Stepwise mutation of a nanobody against a Bacteroidota HEAT repeat protein

Target, a HEAT repeat protein from Bacteroidota (possibly a single domain): MCIDKVLSDIIAIKNGFQHILDGADGILSTYSKEQCFEFALELFKHEAYQARMLATTVLGRLATTNDDALYFLKEQVSTDENWRVQEMLAKAFDEVCKRRGYEMSLSLIEEWINDDNRM

Starting nanobody, numbered sequentially along the chain: QVQLVESGGGLVQAGGSLRLSCAASGFTFSDYSVYWYRQAPGKEREWVAAILSFGDFTRYADSVKGRFTISRDNAKNTVYLQMNSLKPEDTAVYYCNVKLSDDDDDWYSYWGQGTQVTVSA

Predicted structure:
Amino acid sequence: MCIDKVLSDIIAIKNGFQHILDGADGILSTYSKEQCFEFALELFKHEAYQARMLATTVLGRLATTNDDALYFLKEQVSTDENWRVQEMLAKAFDEVCKRRGYEMSLSLIEEWINDDNRM
Amino acid sequence: QVQLVESGGGLVQAGGSLRLSCAASGFTFSDYSVYWYRQAPGKEREWVAAILSFGDFTRYADSVKGRFTISRDNAKNTVYLQMNSLKPEDTAVYYCNVKLSDDDDDWYSYWGQGTQVTVSA
């Protein structure tokens, strides 16, 4: 599987997110977690919102065990102005909280609330 | 059927405050993010604020940050937009919006009819 092929396929689709979930599954089943993290960081630089949705989804699944992925979601993805990317971020945080448990959910909520107050 | 009804608009002097409400029905309200948009005459509809489905996280357009506050009451199926320090540039019809997903993971936008906010100099 080639990342460029996945990218071209998802950019052709303007609505929904099933194609993003399928792309993320393909990437995560094909490459090591370390490679997936590096791919996601590169995908998030892309102008196409579909690429940033894919990056967010991959990072969300990695963030269940990878704190660097979680940090990137909280600090970088959270600033994306695209509503579809923000919808994928919400799904990513929900999965992290389900996989890490209740105490992590409270920690994420508290950190996000405190970031709103920094301004 | 999905229904969104905005209220609370009106005429206010610059520097004043208004609180908008959006009453929702026909879907599981707490599962979805809610968005506020606005449209001034002759301009494109622009995003103003969002309250996300996860953790009630809030997001704001730069032009309103620090002046507007979005909140939600899931027991009342209602989203609020508290607008403080209003400026003439805030004059617009304000719309609430949800993006619901179906079984095929497609999004569909639903809009209210809007409420007029007019800020006089």

All structures and changes in binding were computational predictions, and none was checked by measurement.

Step 1. Computed for S101G with D106T: much weaker binding than the starting design, which remained the parent (the best design so far). In CDR3, S101 had rested against target F17, while D106 only grazed target N15 and G16. The variant could not be placed reliably. Glycine may have loosened the loop, but the two mutations were not separated.

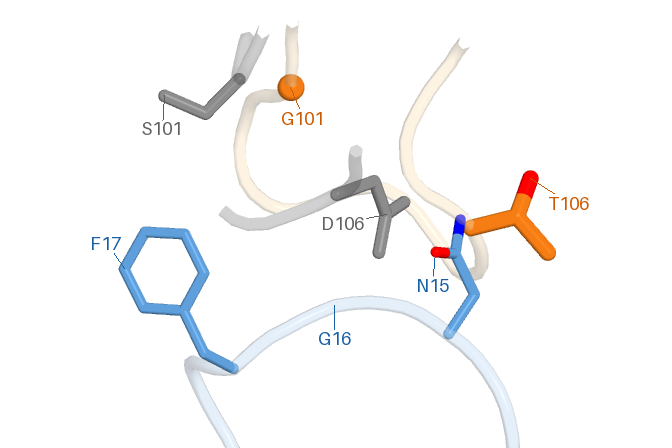
S101G and D106T overlaid on the parent pose near target N15, G16 and F17, with old side chains gray, new ones orange and target residues blue. Each close-up shows one of several predicted models, with close polar atoms joined by dashes; only those that persist from model to model count as bonds in the text.

Step 2. For S53I with G55F, predicted binding became far worse. In CDR2, S53 had made marginal contact with target A90, and G55 had no consistent partner. No dependable pose emerged. Both mutations added bulk beside binder F54, so either might have crowded the loop or changed its shape.

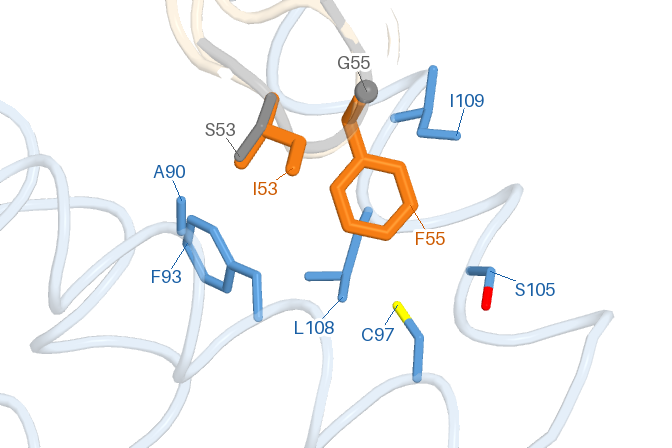
S53I and G55F overlaid on the parent pose near target A90, F93 and C97.

Step 3. The F54Y/F57M variant lost much of its predicted affinity. These CDR2 rings had covered a largely hydrophobic surface, F54 against target A90, F93, D94 and C97, and F57 against target F93, I109 and W112. The variant's binding mode was uncertain. Burying a hydroxyl at 54 or exchanging a rigid ring for a flexible chain at 57 could each have been costly.

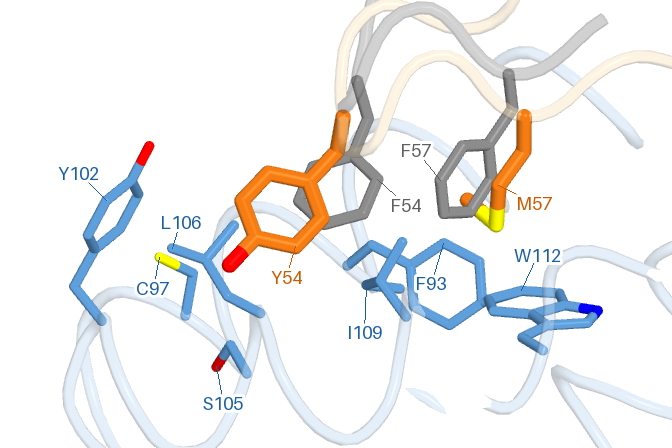
F54Y and F57M with target F93, C97, I109 and W112.

Step 4. Variant L52R, modelled against the target, showed a large loss in affinity. L52 in CDR2 had only brushed target Q86, and the arginine variant found no convincing pose. So slight a contact did not explain the loss, although a long, charged side chain may have lacked room there.

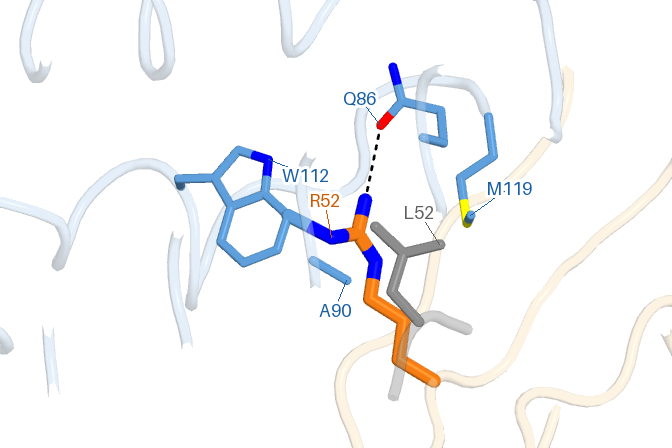
L52R with target Q86, A90 and W112.

Step 5. Judged against the parent, the W107E variant's predicted hold was far looser. W107 in CDR3 had lain against target G16, F17, M53, W83, R84, E87 and M88, with a backbone hydrogen bond to target N15. No reliable complex was obtained with glutamate, which presumably could not replace the broad indole surface and would have brought negative charge near target E87.

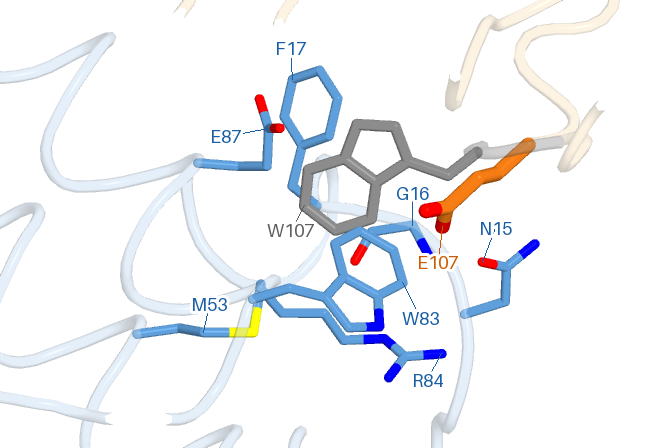
W107E overlaid on the parent pose among target F17, M53, W83, R84 and E87.

Step 6. Variant S101Y behaved as an improved binder in the predictions and became the parent. Tyrosine kept the serine's contact with target F17 and added a hydrogen bond to target K91, while binder R59 gained packing against target W112. An aromatic ring with a polar tip plausibly suited a site offering both a phenylalanine and a lysine.

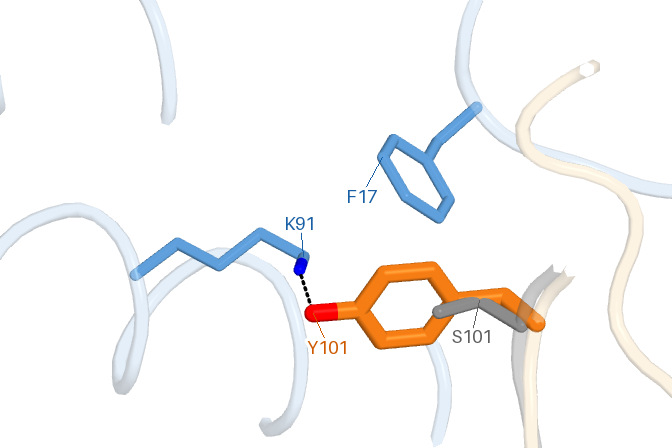
S101Y with target F17 and K91.

Step 7. Computed for L52Y: much weaker binding. Leucine had lightly touched target Q86 and W112, whereas tyrosine pressed against target E87, A90 and M119, and the pose shifted. Binder F54 left target F93 and C97 for K91, binder F57 gained target A90 and D94, and binder Y35 lost target W83. As with arginine, the larger side chain may not have fitted, and its new contacts brought no net benefit.

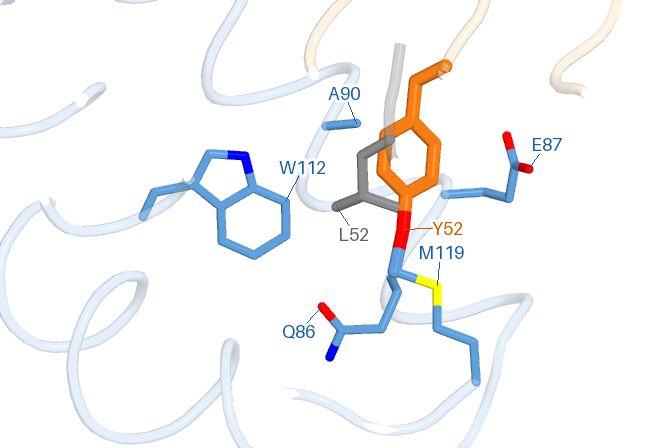
L52Y with target Q86, E87, A90, W112 and M119.

Step 8. With F54S, predicted binding became far worse. The ring that had covered target A90, F93, D94 and C97 gave way to a small polar group, and no trustworthy pose remained. This single mutation suggested that hydrophobic bulk at 54 helped anchor CDR2.

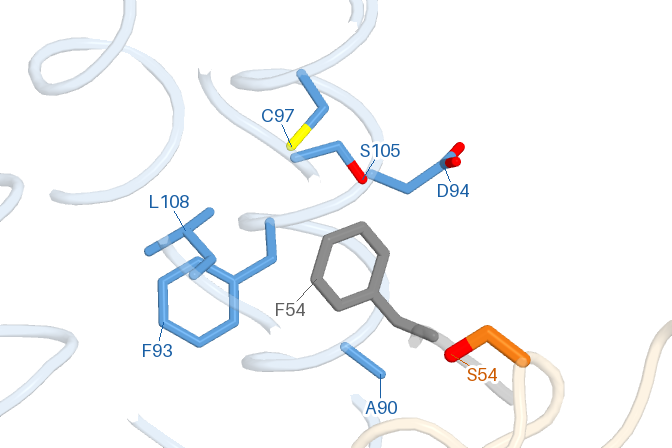
F54S overlaid on the parent pose near target A90, F93, D94 and C97.

Step 9. The D105S variant roughly kept its predicted affinity and was not carried forward. D105 in CDR3 had formed a backbone-to-backbone hydrogen bond with target F17 and packed against target F17 and Q18. Serine preserved these contacts and added a hydrogen bond to Q18. The acidic group thus appeared dispensable, but the extra bond gave no clear advantage.

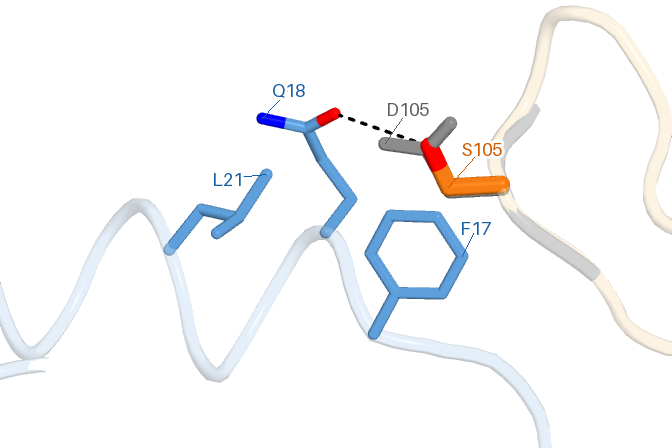
D105S with target F17, Q18 and L21.

Step 10. Variant D105N, modelled against the target, showed a gain in affinity and became the parent. Asparagine also retained the aspartate's contacts and added a hydrogen bond to target Q18. Elsewhere, binder F54 gained target L106, while binder F57 and R59 lost target W112. Since serine had also bonded to Q18, that bond alone did not explain the gain. A neutral amide of aspartate's size may simply have fitted better.

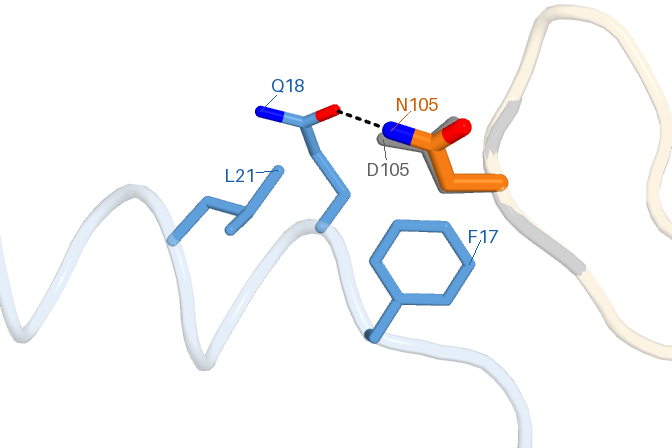
D105N with target F17, Q18 and L21.

Step 11. Relative to the parent, the W107R variant's predicted hold was far looser. The tryptophan's pocket, lined by target residues including F17, M53, W83 and R84, was offered a flexible cation, and the complex could not be modelled with confidence. Because both charges had now failed here, loss of the large ring was the likeliest common cause.

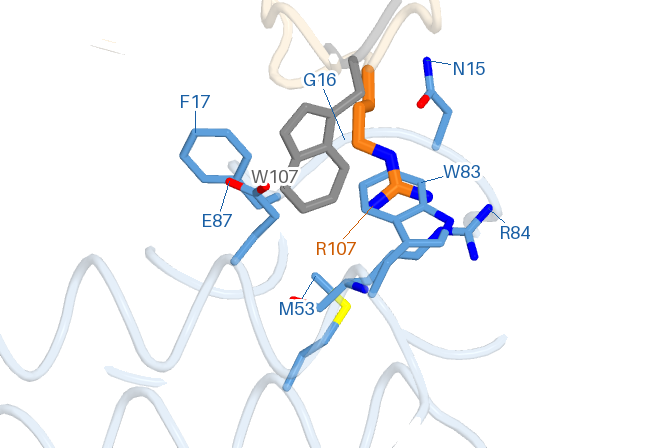
W107R overlaid on the parent pose among target F17, M53, W83, R84 and E87.

Step 12. Variant Y35R was predicted to bind about as well as the parent and was not retained. Y35 in CDR1 had packed against target W83 and hydrogen-bonded to target E87. Arginine kept the packing, formed a salt bridge with E87, and hydrogen-bonded to target Q86 and the W83 backbone. The cost of desolvating and ordering arginine may have offset these additions.

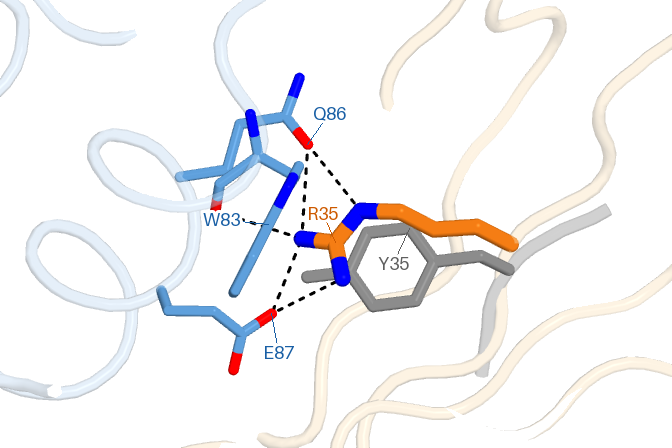
Y35R with target W83, Q86 and E87.

Step 13. Computed for F54A: much weaker binding. In this parent, F54 contacted target A90, F93, D94, C97, Y102 and L106, whereas the alanine variant had no well-defined pose. Alanine is nonpolar yet fared badly like serine, suggesting that the position needed size as well as hydrophobicity.

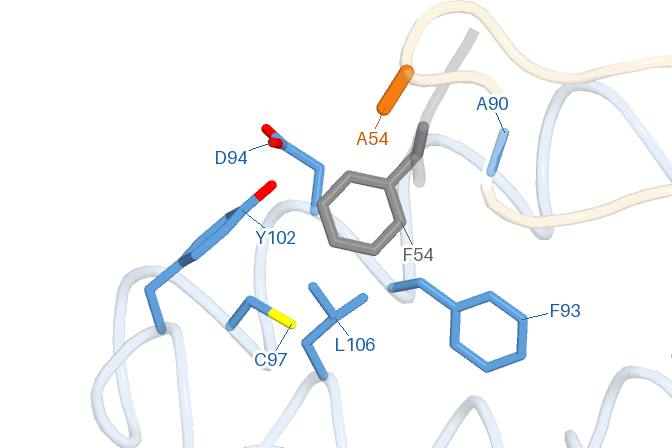
F54A overlaid on the parent pose near target A90, F93, C97, Y102 and L106.

Step 14. For R59E, predicted binding became far worse. R59 in CDR2 had packed against target S78, donated a hydrogen bond to its backbone and, in this parent, formed a salt bridge with target D116. The variant could not be placed reliably. Glutamate could not donate that bond and would probably have been repelled by D116.

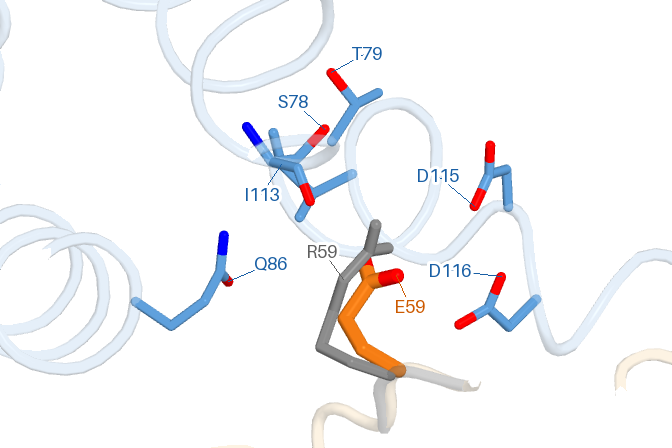
R59E overlaid on the parent pose near target S78, Q86 and D116.

Step 15. The F54Y/N105D variant lost much of its predicted affinity. It added a hydroxyl to the ring on the target's F93 patch and removed the amide bonded to target Q18, leaving no credible pose. Earlier designs had bound in the models with D105, which cast suspicion on F54Y, also present in step 3. That mutation was never tested alone, however.

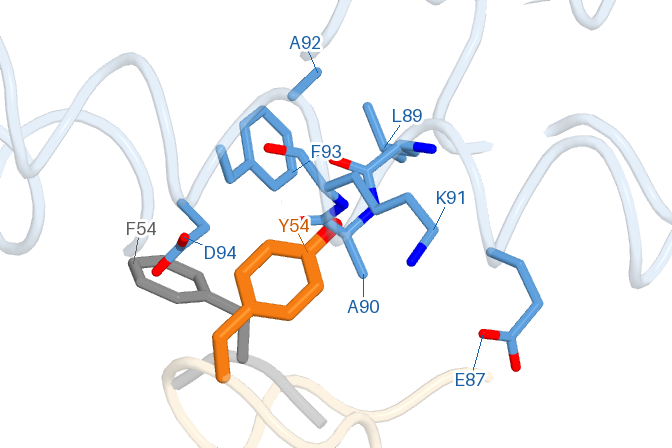
F54Y overlaid on the parent pose near target A90, K91, F93 and D94.

Step 16. Variant F29S/S53A, modelled against the target, showed a gain in affinity and became the parent. Position 29 in CDR1 had no persistent target contact before or after, and position 53 merely traded a faint contact with target A90 for one with E87. The pose shifted, with binder F54 leaving target F93, D94 and C97 for F17 and K91, and binder F57 gaining target A90. The effect was probably indirect and could not be assigned to either mutation. A partly similar shift had accompanied the loss in step 7, so the movement alone did not explain the gain.

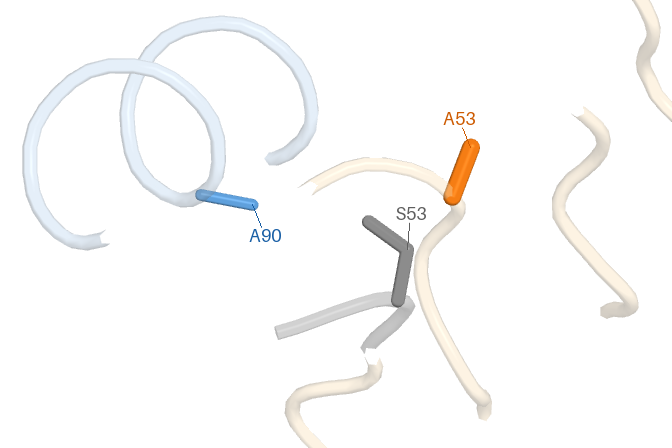
S53A with target A90.

Step 17. Judged against the parent, the S33Y variant's predicted hold was far looser. S33 in CDR1 had hydrogen-bonded to target E87, and no reliable pose was found with tyrosine. Although it also carries a hydroxyl, tyrosine was probably too long to preserve that bond without crowding the interface.

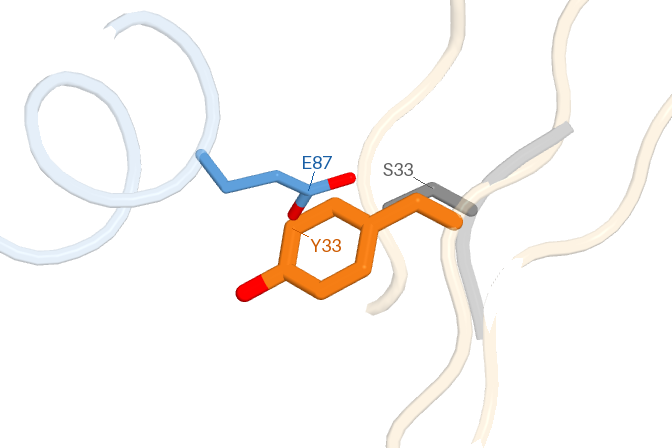
S33Y overlaid on the parent pose beside target E87.

Step 18. Variant Y101T/N105D behaved as a severely compromised binder in the predictions. Threonine still touched target F17, and aspartate kept its packing and backbone bond there but lost both the packing and the hydrogen bond with target Q18. Binder W107 also lost its backbone bond to target N15, while binder F57 gained target I113. Both earlier CDR3 improvements had been removed together, so their shares in the loss were unresolved.

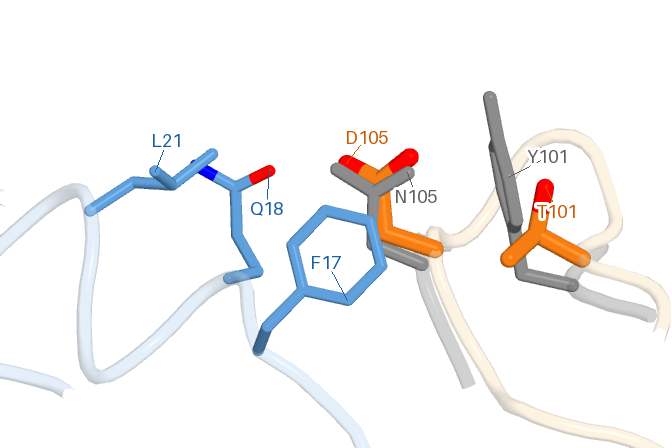
Y101T and N105D with target F17, Q18 and L21.

The best design overall was that of step 16, carrying F29S, S53A, S101Y and D105N. It had a confidently modelled interface and was predicted to bind far better than the starting nanobody.

Final sequence: QVQLVESGGGLVQAGGSLRLSCAASGFTSSDYSVYWYRQAPGKEREWVAAILAFGDFTRYADSVKGRFTISRDNAKNTVYLQMNSLKPEDTAVYYCNVKLYDDDNDWYSYWGQGTQVTVSA

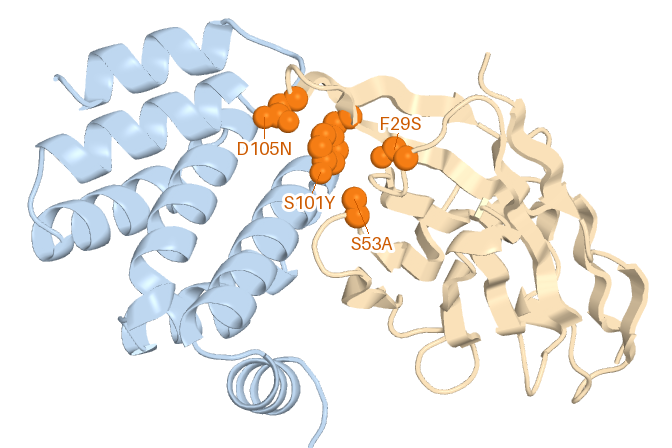
The final complex, with the target pale blue, the binder pale orange and side chains that differ from the start shown as orange spheres.

The predictions favored an interface built on aromatic side chains. Binder W107 occupied the pocket around target F17, M53 and W83, binder F54 lay against target F17, A90 and K91, and binder F57 covered target A90, F93 and D94. In CDR3, tyrosine was preferred at 101 beside target F17, although its bond to K91 was absent from the final model, and asparagine was preferred at 105 beside target Q18.

Around these residues, the models favored hydrogen-bond donors: a small serine at binder 33 and tyrosine or arginine at 35 for target E87, and arginine at 59 for the target S78 backbone and Q86. They disfavored charged replacements for W107, small residues at 54, an acid at 59, and added bulk at 33 or 52. Tyrosine at 54 and larger residues at 53 and 55 remained suspect, having been tried only in pairs. Extra hydrogen bonds or a new salt bridge did not by themselves ensure tighter predicted binding.